# Mutating a nanobody against an actinomycete ferredoxin

The target is a protein from Actinomycetes annotated as a ferredoxin, possibly a single domain of it. The site combines a helical face with a neighboring strand near the N-terminus, and the binder is a 125-residue nanobody. Every structure and binding effect described here is a computational prediction rather than a measurement.

Target sequence: MPYVWWQSEYDLQCHAFSLDQTDGSRSFYEAVCEHSVPDERVSRAQAGALCTTCLIKVGTELPDVRWRV

Starting nanobody: QVQLVESGGGLVQAGGSLRLACIASGRTISDLNMAWFRQAPGKEREFVAAIMWDGGSTYYGESVKGRFTISRDNAKNTVYLQMNRLKPEDTAVYFCAAPEPGGDSDDWLRVIYFWGQGTQVTVSS

Here is the predicted structure of the unmutated complex.
Amino acid sequence: MPYVWWQSEYDLQCHAFSLDQTDGSRSFYEAVCEHSVPDERVSRAQAGALCTTCLIKVGTELPDVRWRV
Amino acid sequence: QVQLVESGGGLVQAGGSLRLACIASGRTISDLNMAWFRQAPGKEREFVAAIMWDGGSTYYGESVKGRFTISRDNAKNTVYLQMNRLKPEDTAVYFCAAPEPGGDSDDWLRVIYFWGQGTQVTVSS
């Protein structure tokens, strides 16, 4: 499942959100780690640590695709 | 872009030990989060261990906690997985992964997982 990574202003970490949440119609988003953030508290800043729980869950669920393919 | 190559897999009897290595090239790993996952035939991929760049915080899956140790040697650009007290249920292909933020500028931060080819670990009873 494709994901986007957005920084939450609540913890300044980047969390993974499923792509189907990105159609612009939502007032709240829920990350794969269950972190919930309102739209106005989401930042697209490129700084900040990636959420460890999101890293683990996304890595578990992604297809086994090598970068070189 | 990072390229990852695993080594150290093999056949070992239950109760034995193996040390896997994940050698990175194309980029230093000192500011990357690194992880090990495994997949047995007919099963979903399972998280094994992770080491974070922030000073080496480590995380383990419940089935391996206390038996496996992840470590990093930045001078060798290598991540290790020490596997002790191996059990037949540890039999799997073990993959090294490096989640790295991508360069896509479309308002979305993308994280691309770079995977090694995997190394087979087989634990016989």

Numbering runs sequentially along each chain, without an antibody scheme. At the start, the nanobody's framework, CDR1 and CDR2 lie against the helical face around target Thr52 to Thr60, while CDR3 spans that face and the strand carrying target Trp5. All mutations are in the nanobody. Each design is built on and compared with the parent, meaning the best design so far.

## 1. Positions 99, 107 and 108

This design has isoleucine in place of Pro99, glycine in place of Asp107 and glutamate in place of Trp108. Pro99 rests on target Leu55, Asp107 grazes target Trp6 and Arg44, and Trp108 packs against target Val4, Trp6 and Thr22.

Predicted affinity is about the same, so the parent stays. Ile99 still meets target Leu55, but Gly107 and Glu108 make no lasting contact. The pose shifts, costing Leu109 its backbone hydrogen bond to target Trp5 and the framework its contacts with target Arg66. These losses leave the unchanged outcome unexplained.

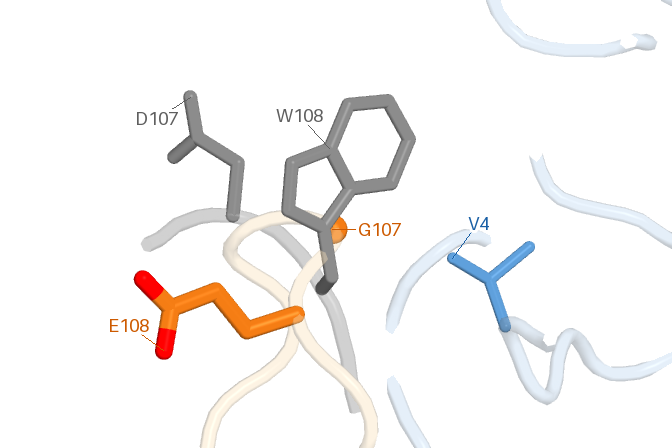
Glu108 and Gly107 near target Val4, with the old binder overlaid on the new pose, old side chains gray, new ones orange and target residues blue. Dashes in these pictures mark polar contacts in a single prediction; a bond that most other predictions lack is treated as absent in the text.

## 2. Positions 33, 107 and 111

Valine goes in place of Asn33, glutamate in place of Asp107 and arginine in place of Val111. Asn33 lies against target Leu55, Asp107 is peripheral, and Val111 packs against target Trp5 and Leu50.

Predicted binding is much weaker, with no reliable pose. A long, charged arginine may suit the hydrophobic patch poorly, though the mutations cannot be separated.

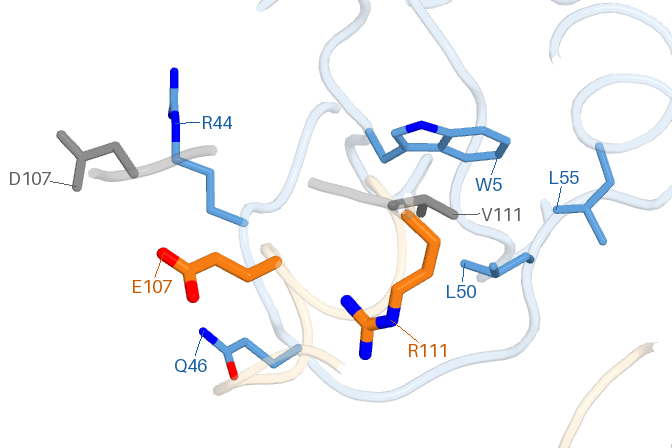
Arg111 and Glu107 on the parent's pose, with target Trp5, Arg44, Gln46, Leu50 and Leu55.

## 3. Positions 59, 109 and 113

Here serine stands in place of Tyr59, phenylalanine in place of Leu109 and threonine in place of Tyr113. Tyr59 touches target Thr52, and Leu109 contacts target Trp5 and Cys14. Tyr113 hydrogen-bonds to the backbone of target Leu55 and packs against target Leu55, Val58, Gly59 and Leu62.

The combination is predicted to destabilize the complex severely, and its geometry is uncertain. Shrinking both tyrosines probably strips packing from the helical face.

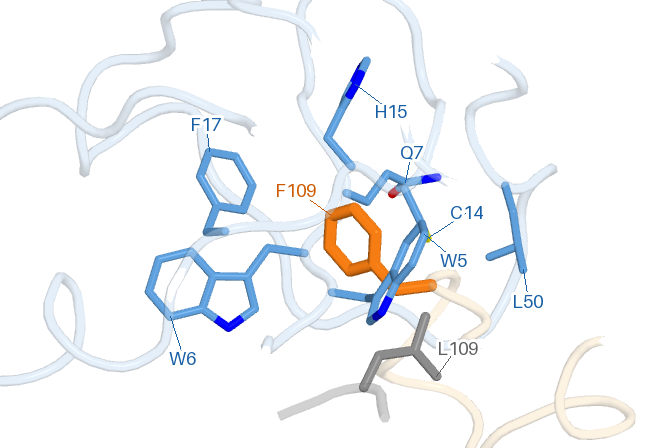
Phe109 on the parent's pose, with target Trp5, Cys14, Phe17 and Leu50.

## 4. Positions 108, 109 and 113

The mutations are isoleucine in place of both Trp108 and Leu109, which lie along the target strand, and leucine in place of Tyr113, which sits on the helical face.

Predicted affinity is far lower, and no convincing pose emerges. All the new side chains are hydrophobic, which suggests that shape or hydrogen bonding matters too.

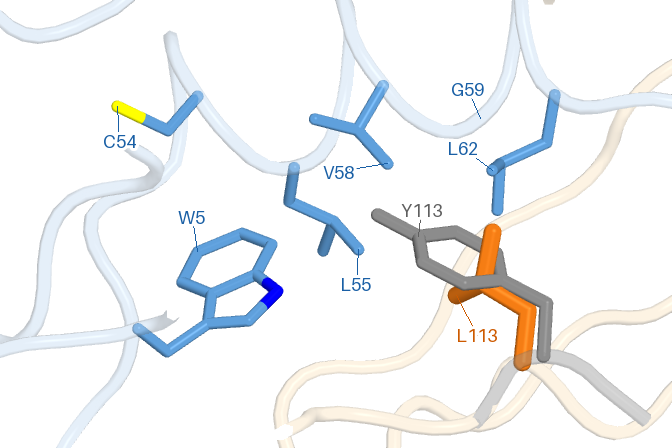
Leu113 with target Trp5, Leu55, Val58, Gly59 and Leu62.

## 5. Positions 99, 109 and 111

This design carries glutamate in place of Pro99, glycine in place of Leu109 and leucine in place of Val111. Pro99 contacts target Leu55, and the other two pack against target Trp5.

These mutations are predicted to diminish binding greatly, leaving the pose unresolved. Glycine removes a packing side chain and glutamate brings charge to a nonpolar contact; either could contribute.

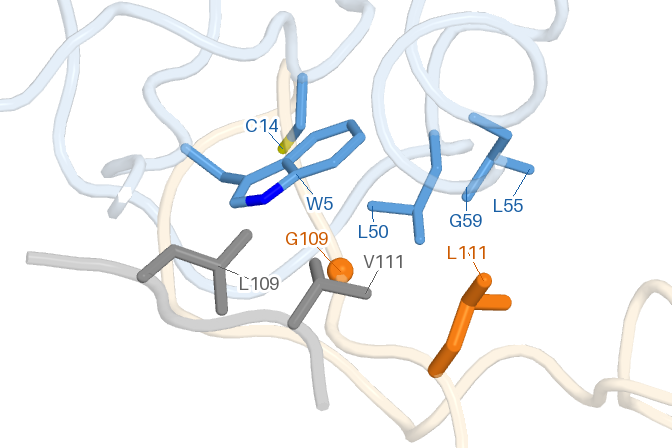
Leu111 and Gly109 on the parent's pose, with target Trp5, Cys14, Leu50 and Leu55.

## 6. Positions 33, 99 and 108

Leucine comes in place of Asn33, methionine in place of Pro99 and serine in place of Trp108. The first two original residues touch target Leu55, and the tryptophan covers target Val4, Trp6 and Thr22.

Predicted binding is far weaker, without a dependable pose. Since design 1 tolerates losing Trp108, crowding around target Leu55 is a plausible cause.

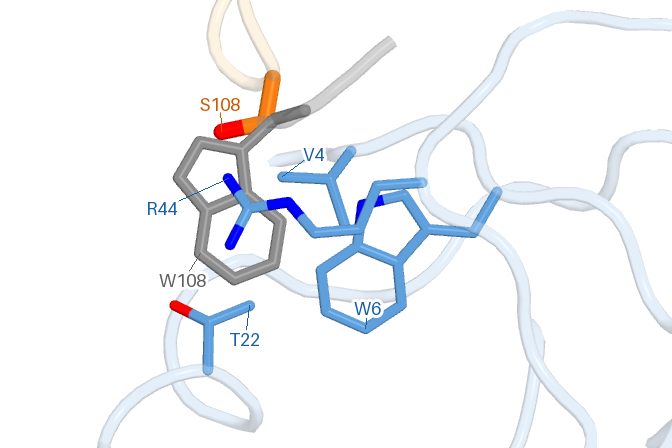
Ser108 with target Val4, Trp6, Thr22 and Arg44.

## 7. Positions 99, 107 and 113

Serine is used in place of Pro99, glycine in place of Asp107 and phenylalanine in place of Tyr113. Pro99 and Tyr113 both contact target Leu55, while Asp107 only brushes the target.

The set is predicted to destabilize the complex sharply, and no pose is trustworthy. Phenylalanine lacks the hydroxyl that bonds to the target backbone, a likely cost, although Ser99 may also contribute.

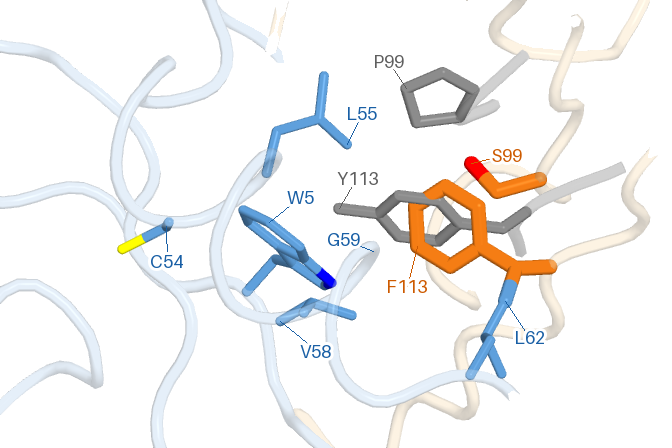
Phe113 and Ser99 with target Trp5, Leu55, Val58 and Leu62.

## 8. Position 113

The only mutation is leucine in place of Tyr113, the residue that hydrogen-bonds to target Leu55 and packs along the helical face.

Predicted affinity is much lower, with no credible pose. Leucine offers neither a flat ring nor a hydroxyl, and one or both appear necessary. This mutation alone could account for design 4.

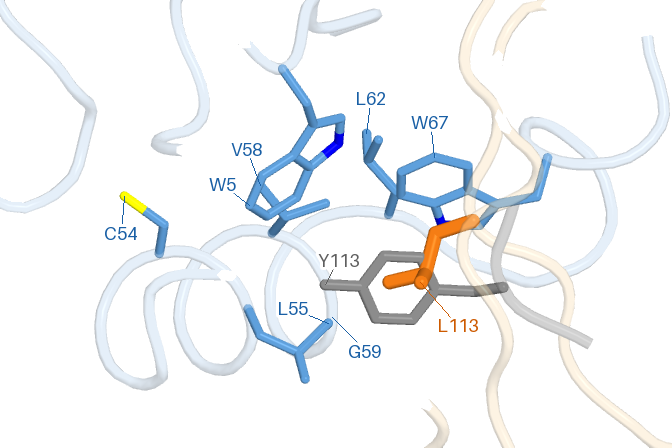
Leu113 with target Leu55, Val58, Gly59, Leu62 and Trp67.

## 9. Position 110

This design has lysine in place of Arg110, which only skims target Trp5.

Predicted binding is essentially unchanged, and the mutation is not kept. Lys110 has no persistent contact, and framework Phe95 and Gln117 lose target Arg66. Swapping positive side chains at a marginal contact seems to matter little.

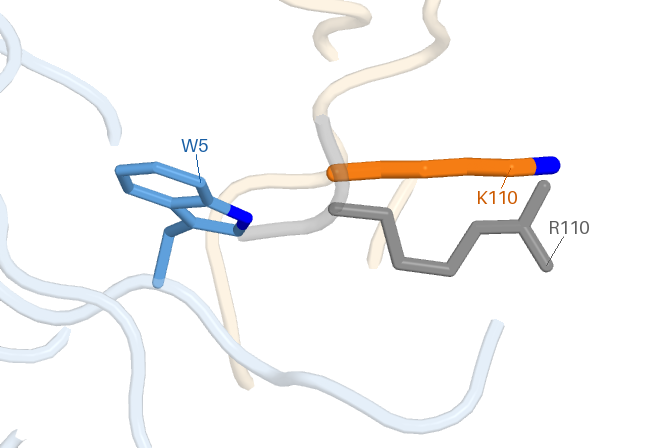
Lys110 with target Trp5.

## 10. Positions 99, 109 and 110

Valine goes in place of Pro99, tyrosine in place of Leu109 and isoleucine in place of Arg110. Pro99 touches target Leu55, Leu109 target Trp5 and Cys14, and Arg110 just reaches target Trp5.

Predicted affinity holds about level, so the parent remains. Val99 keeps target Leu55, Tyr109 keeps the backbone bond and packing with target Trp5, and Ile110 reaches target Met1. Contacts with target Cys14, Trp6 and Arg66 lapse. The backbone bond needs no particular side chain, which may explain the tolerance for tyrosine.

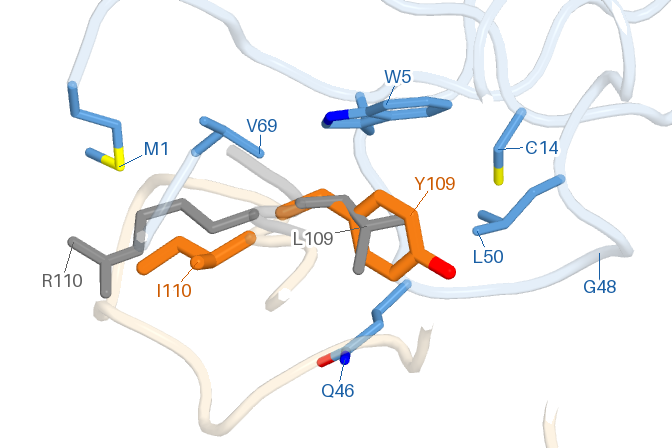
Tyr109 and Ile110 with target Met1, Trp5, Cys14 and Leu50.

## 11. Positions 33, 108 and 114

The design combines aspartate in place of Asn33, glutamate in place of Trp108 and histidine in place of Phe114. Asn33 touches target Leu55, Trp108 packs against target Val4, Trp6 and Thr22, and Phe114 has no regular contact.

Together they are predicted to boost binding, and this design becomes the parent. Asp33, similar in shape to asparagine, stays on target Leu55. Neither Glu108 nor His114 engages the target steadily, and the framework loses target Arg66, so the contacts do not explain the gain.

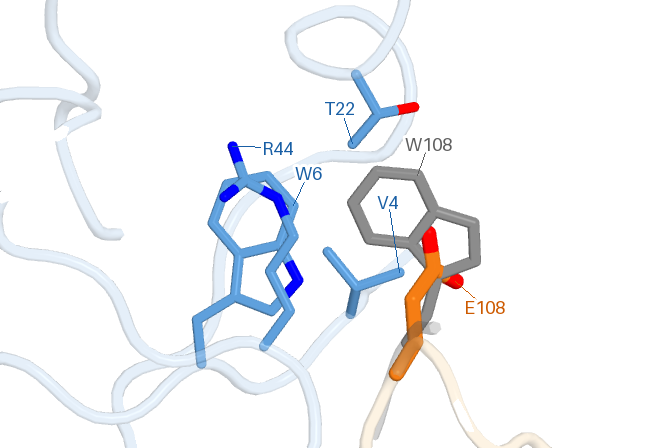
Glu108 with target Val4, Trp6, Thr22 and Arg44.

## 12. Positions 111, 112 and 113

Glutamine stands in place of Val111, leucine in place of Ile112 and aspartate in place of Tyr113. Val111 packs against target Trp5 and Leu50, Ile112 grazes target Met1, and Tyr113 bonds to the helical face.

Predicted binding is much weaker, and the pose cannot be placed reliably. Polar side chains at 111 and 113 probably match these hydrophobic surfaces poorly.

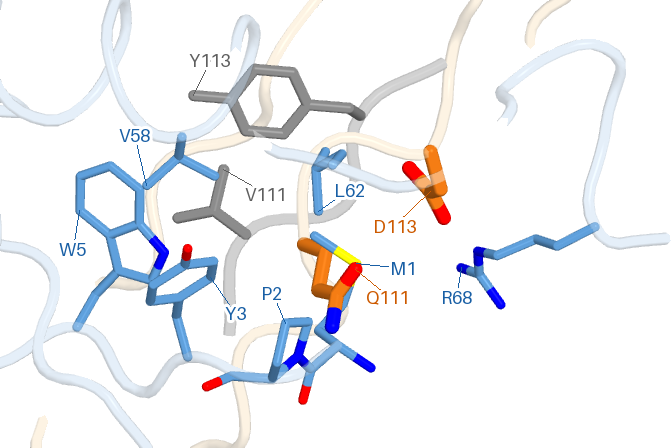
Asp113 and Gln111 on the parent's pose, with target Tyr3, Trp5, Val58 and Leu62.

## 13. Position 108

Tryptophan returns in place of Glu108, which has no stable target contact in this parent.

Predicted affinity barely moves, and Glu108 stays. The tryptophan now packs against target Gln46 instead of its original partners. The gain in design 11 therefore probably comes from Asp33, His114 or both.

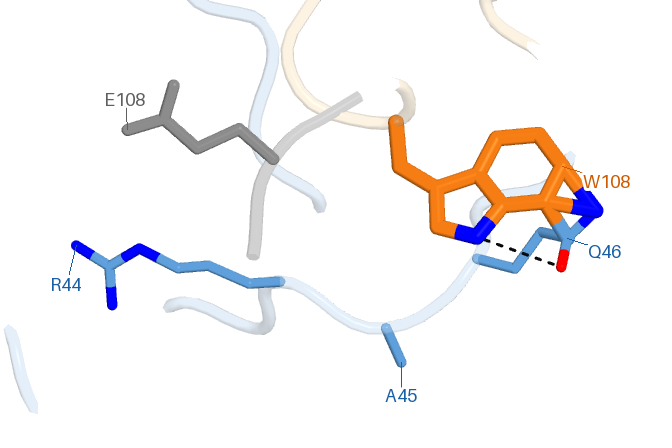
Trp108 with target Arg44, Ala45 and Gln46, the old binder overlaid on the new pose.

## 14. Position 101

This design has serine in place of Pro101, a CDR3 residue that packs against target Leu50 in this parent.

The mutation is predicted to destabilize the complex. Ser101 scarcely reaches target Leu50, although Leu109 gains a contact with target Ala47. Proline may supply both nonpolar packing and loop stiffness.

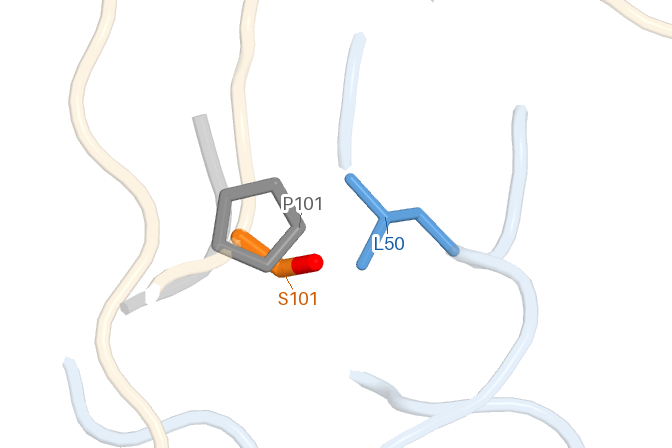
Ser101 with target Leu50.

## 15. Positions 109, 111 and 113

Phenylalanine comes in place of Leu109, threonine in place of Val111 and tryptophan in place of Tyr113. Leu109 forms a backbone bond with target Trp5, Val111 packs against target Trp5 and Leu50, and Tyr113 bonds to target Leu55.

Predicted affinity is far lower, with no clear pose. Tryptophan may be unable to reproduce tyrosine's fit and hydrogen bond, though the other mutations could share the cost.

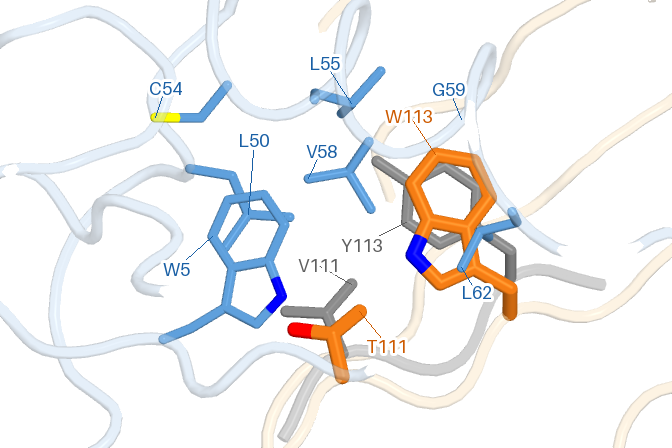
Trp113 and Thr111 with target Trp5, Leu50, Leu55, Val58 and Leu62.

## 16. Position 101

The single mutation is glycine in place of Pro101, whose ring rests on target Leu50.

It is predicted to diminish binding. Gly101 leaves target Leu50 and only brushes target Gln46. As with serine, lost packing or a looser loop is the likely reason.

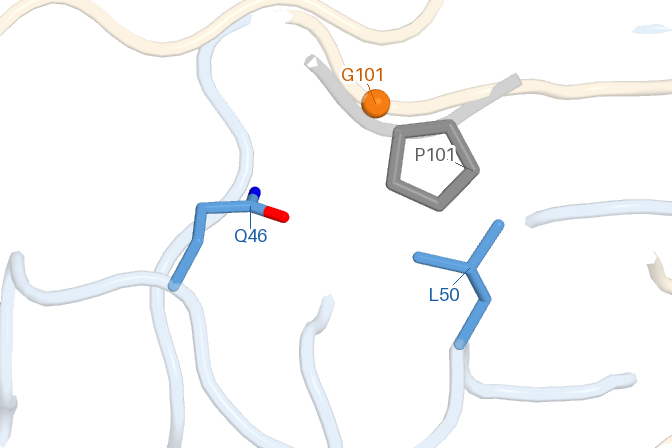
Gly101 with target Gln46 and Leu50.

## 17. Position 103

This design has arginine in place of Gly103, a CDR3 residue with no consistent target contact.

Predicted binding is stronger, and this design becomes the parent. Arg103 hydrogen-bonds to the backbone of target Arg44 and Ala45. Glu108 gains a hydrogen bond to target Trp6, and Arg110 packs against target Val4. Arginine's long side chain can donate hydrogen bonds to backbone carbonyls, and it probably ties CDR3 to this target loop. Pro101 loses target Leu50, hinting that its value lies partly in loop shape.

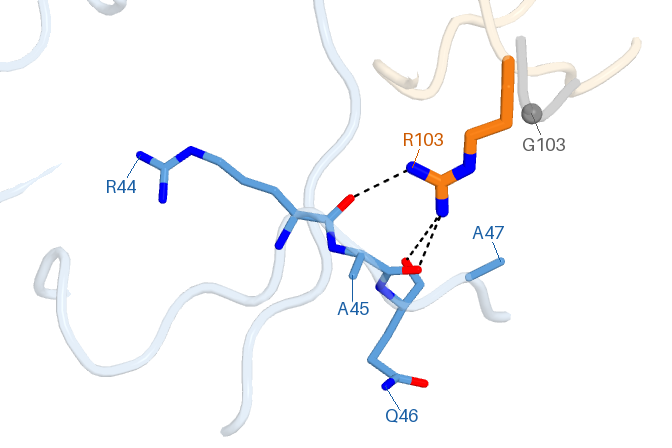
Arg103 with target Arg44, Ala45, Gln46 and Ala47.

## 18. Positions 99, 112 and 114

Isoleucine goes in place of Pro99, aspartate in place of Ile112 and phenylalanine in place of His114. Of the original residues, only Pro99 holds a steady contact, with target Leu55.

Predicted affinity is lower. Ile99 keeps that contact, Asp112 grazes target Met1, and Phe114 stays clear. Elsewhere, Met52 loses target Thr52, Arg103 its bond to target Arg44, and Glu108 its packing on target Val4. The effect seems indirect and cannot be assigned to one mutation.

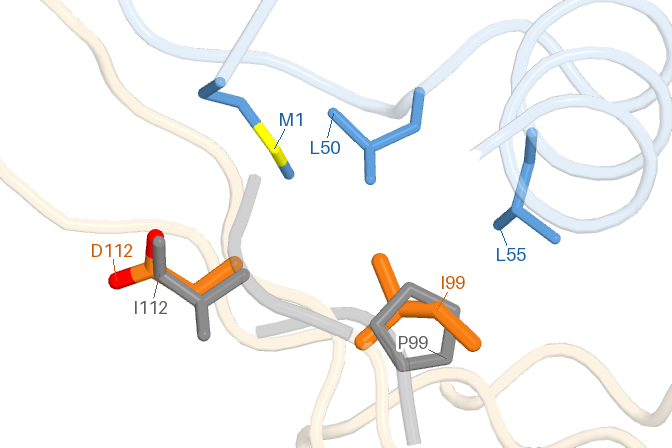
Ile99 and Asp112 with target Met1, Leu50 and Leu55.

## 19. Positions 103, 108 and 109

The mutations are isoleucine in place of Arg103, valine in place of Glu108 and tryptophan in place of Leu109. Arg103 bonds to target Arg44 and Ala45, Glu108 contacts target Val4 and Trp6, and Leu109 contacts target Trp5 and Cys14.

The combination is predicted to destabilize the complex. Ile103 makes no lasting contact, and Val108 just grazes target Val4. Trp109 retains its hold on target Trp5 but trades target Cys14 for Gln46. Pro101 regains target Leu50, while Arg110 loses target Val4. Losing the hydrogen bonds at 103 and 108 is a likely cause.

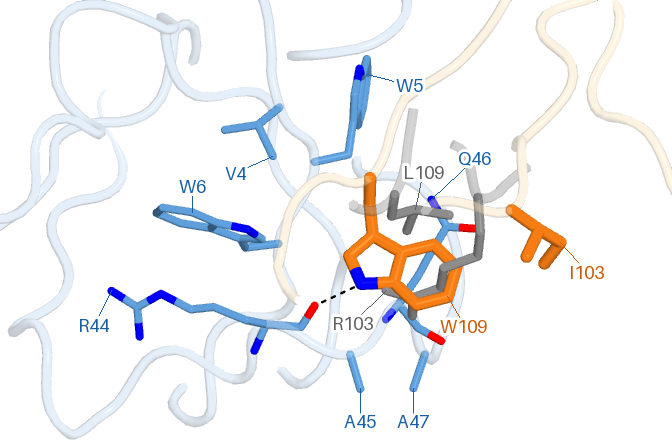
Trp109 and Ile103 with target Val4, Trp5, Arg44, Ala45 and Gln46.

## The best design and what the target favors

Design 17 is the best overall, carrying Asp33, Arg103, Glu108 and His114. Its predicted binding is much stronger than that of the starting nanobody, although confidence in the modelled interface is moderate.

Final nanobody: QVQLVESGGGLVQAGGSLRLACIASGRTISDLDMAWFRQAPGKEREFVAAIMWDGGSTYYGESVKGRFTISRDNAKNTVYLQMNRLKPEDTAVYFCAAPEPGRDSDDELRVIYHWGQGTQVTVSS

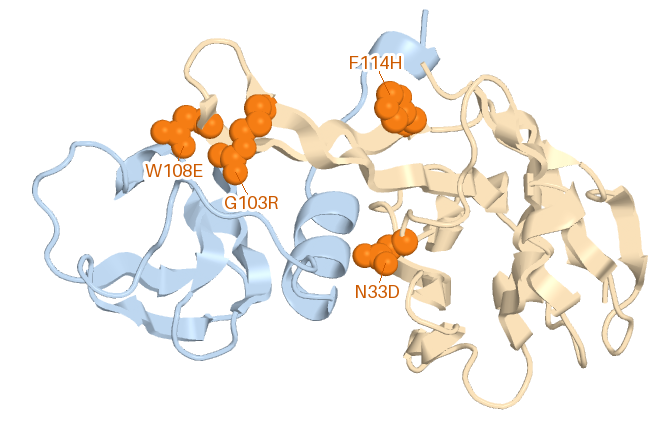
The final complex, with the target pale blue, the nanobody pale orange and side chains that differ from the start as orange spheres.

On the helical face, the predictions favor tyrosine at nanobody position 113, combining ring packing with a hydrogen bond to the backbone of target Leu55. Every design that replaces it has far lower predicted affinity, though only leucine is tested alone. Beside target Leu55, they favor compact residues: aspartate at 33 and proline at 99, where valine or isoleucine can keep the contact. Framework Phe37, Arg45 and Phe47 also contact this face but are untested.

Along the target strand, the predictions favor a backbone hydrogen bond from position 109 to target Trp5, with leucine or possibly tyrosine there. Position 111 appears to suit a small hydrophobic valine against target Trp5 and Leu50, although it is never mutated alone. Position 108 accepts glutamate or tryptophan before Arg103 is added. Toward the target loop, the predictions favor proline at 101 and arginine at 103, which reaches the backbone of target Arg44 and Ala45.

The changes to avoid are replacing Tyr113 and putting serine or glycine at 101. With less certainty, the predictions also disfavor charged or polar residues at 111, flexible or polar residues at 99, and aliphatic residues at 33 or 103.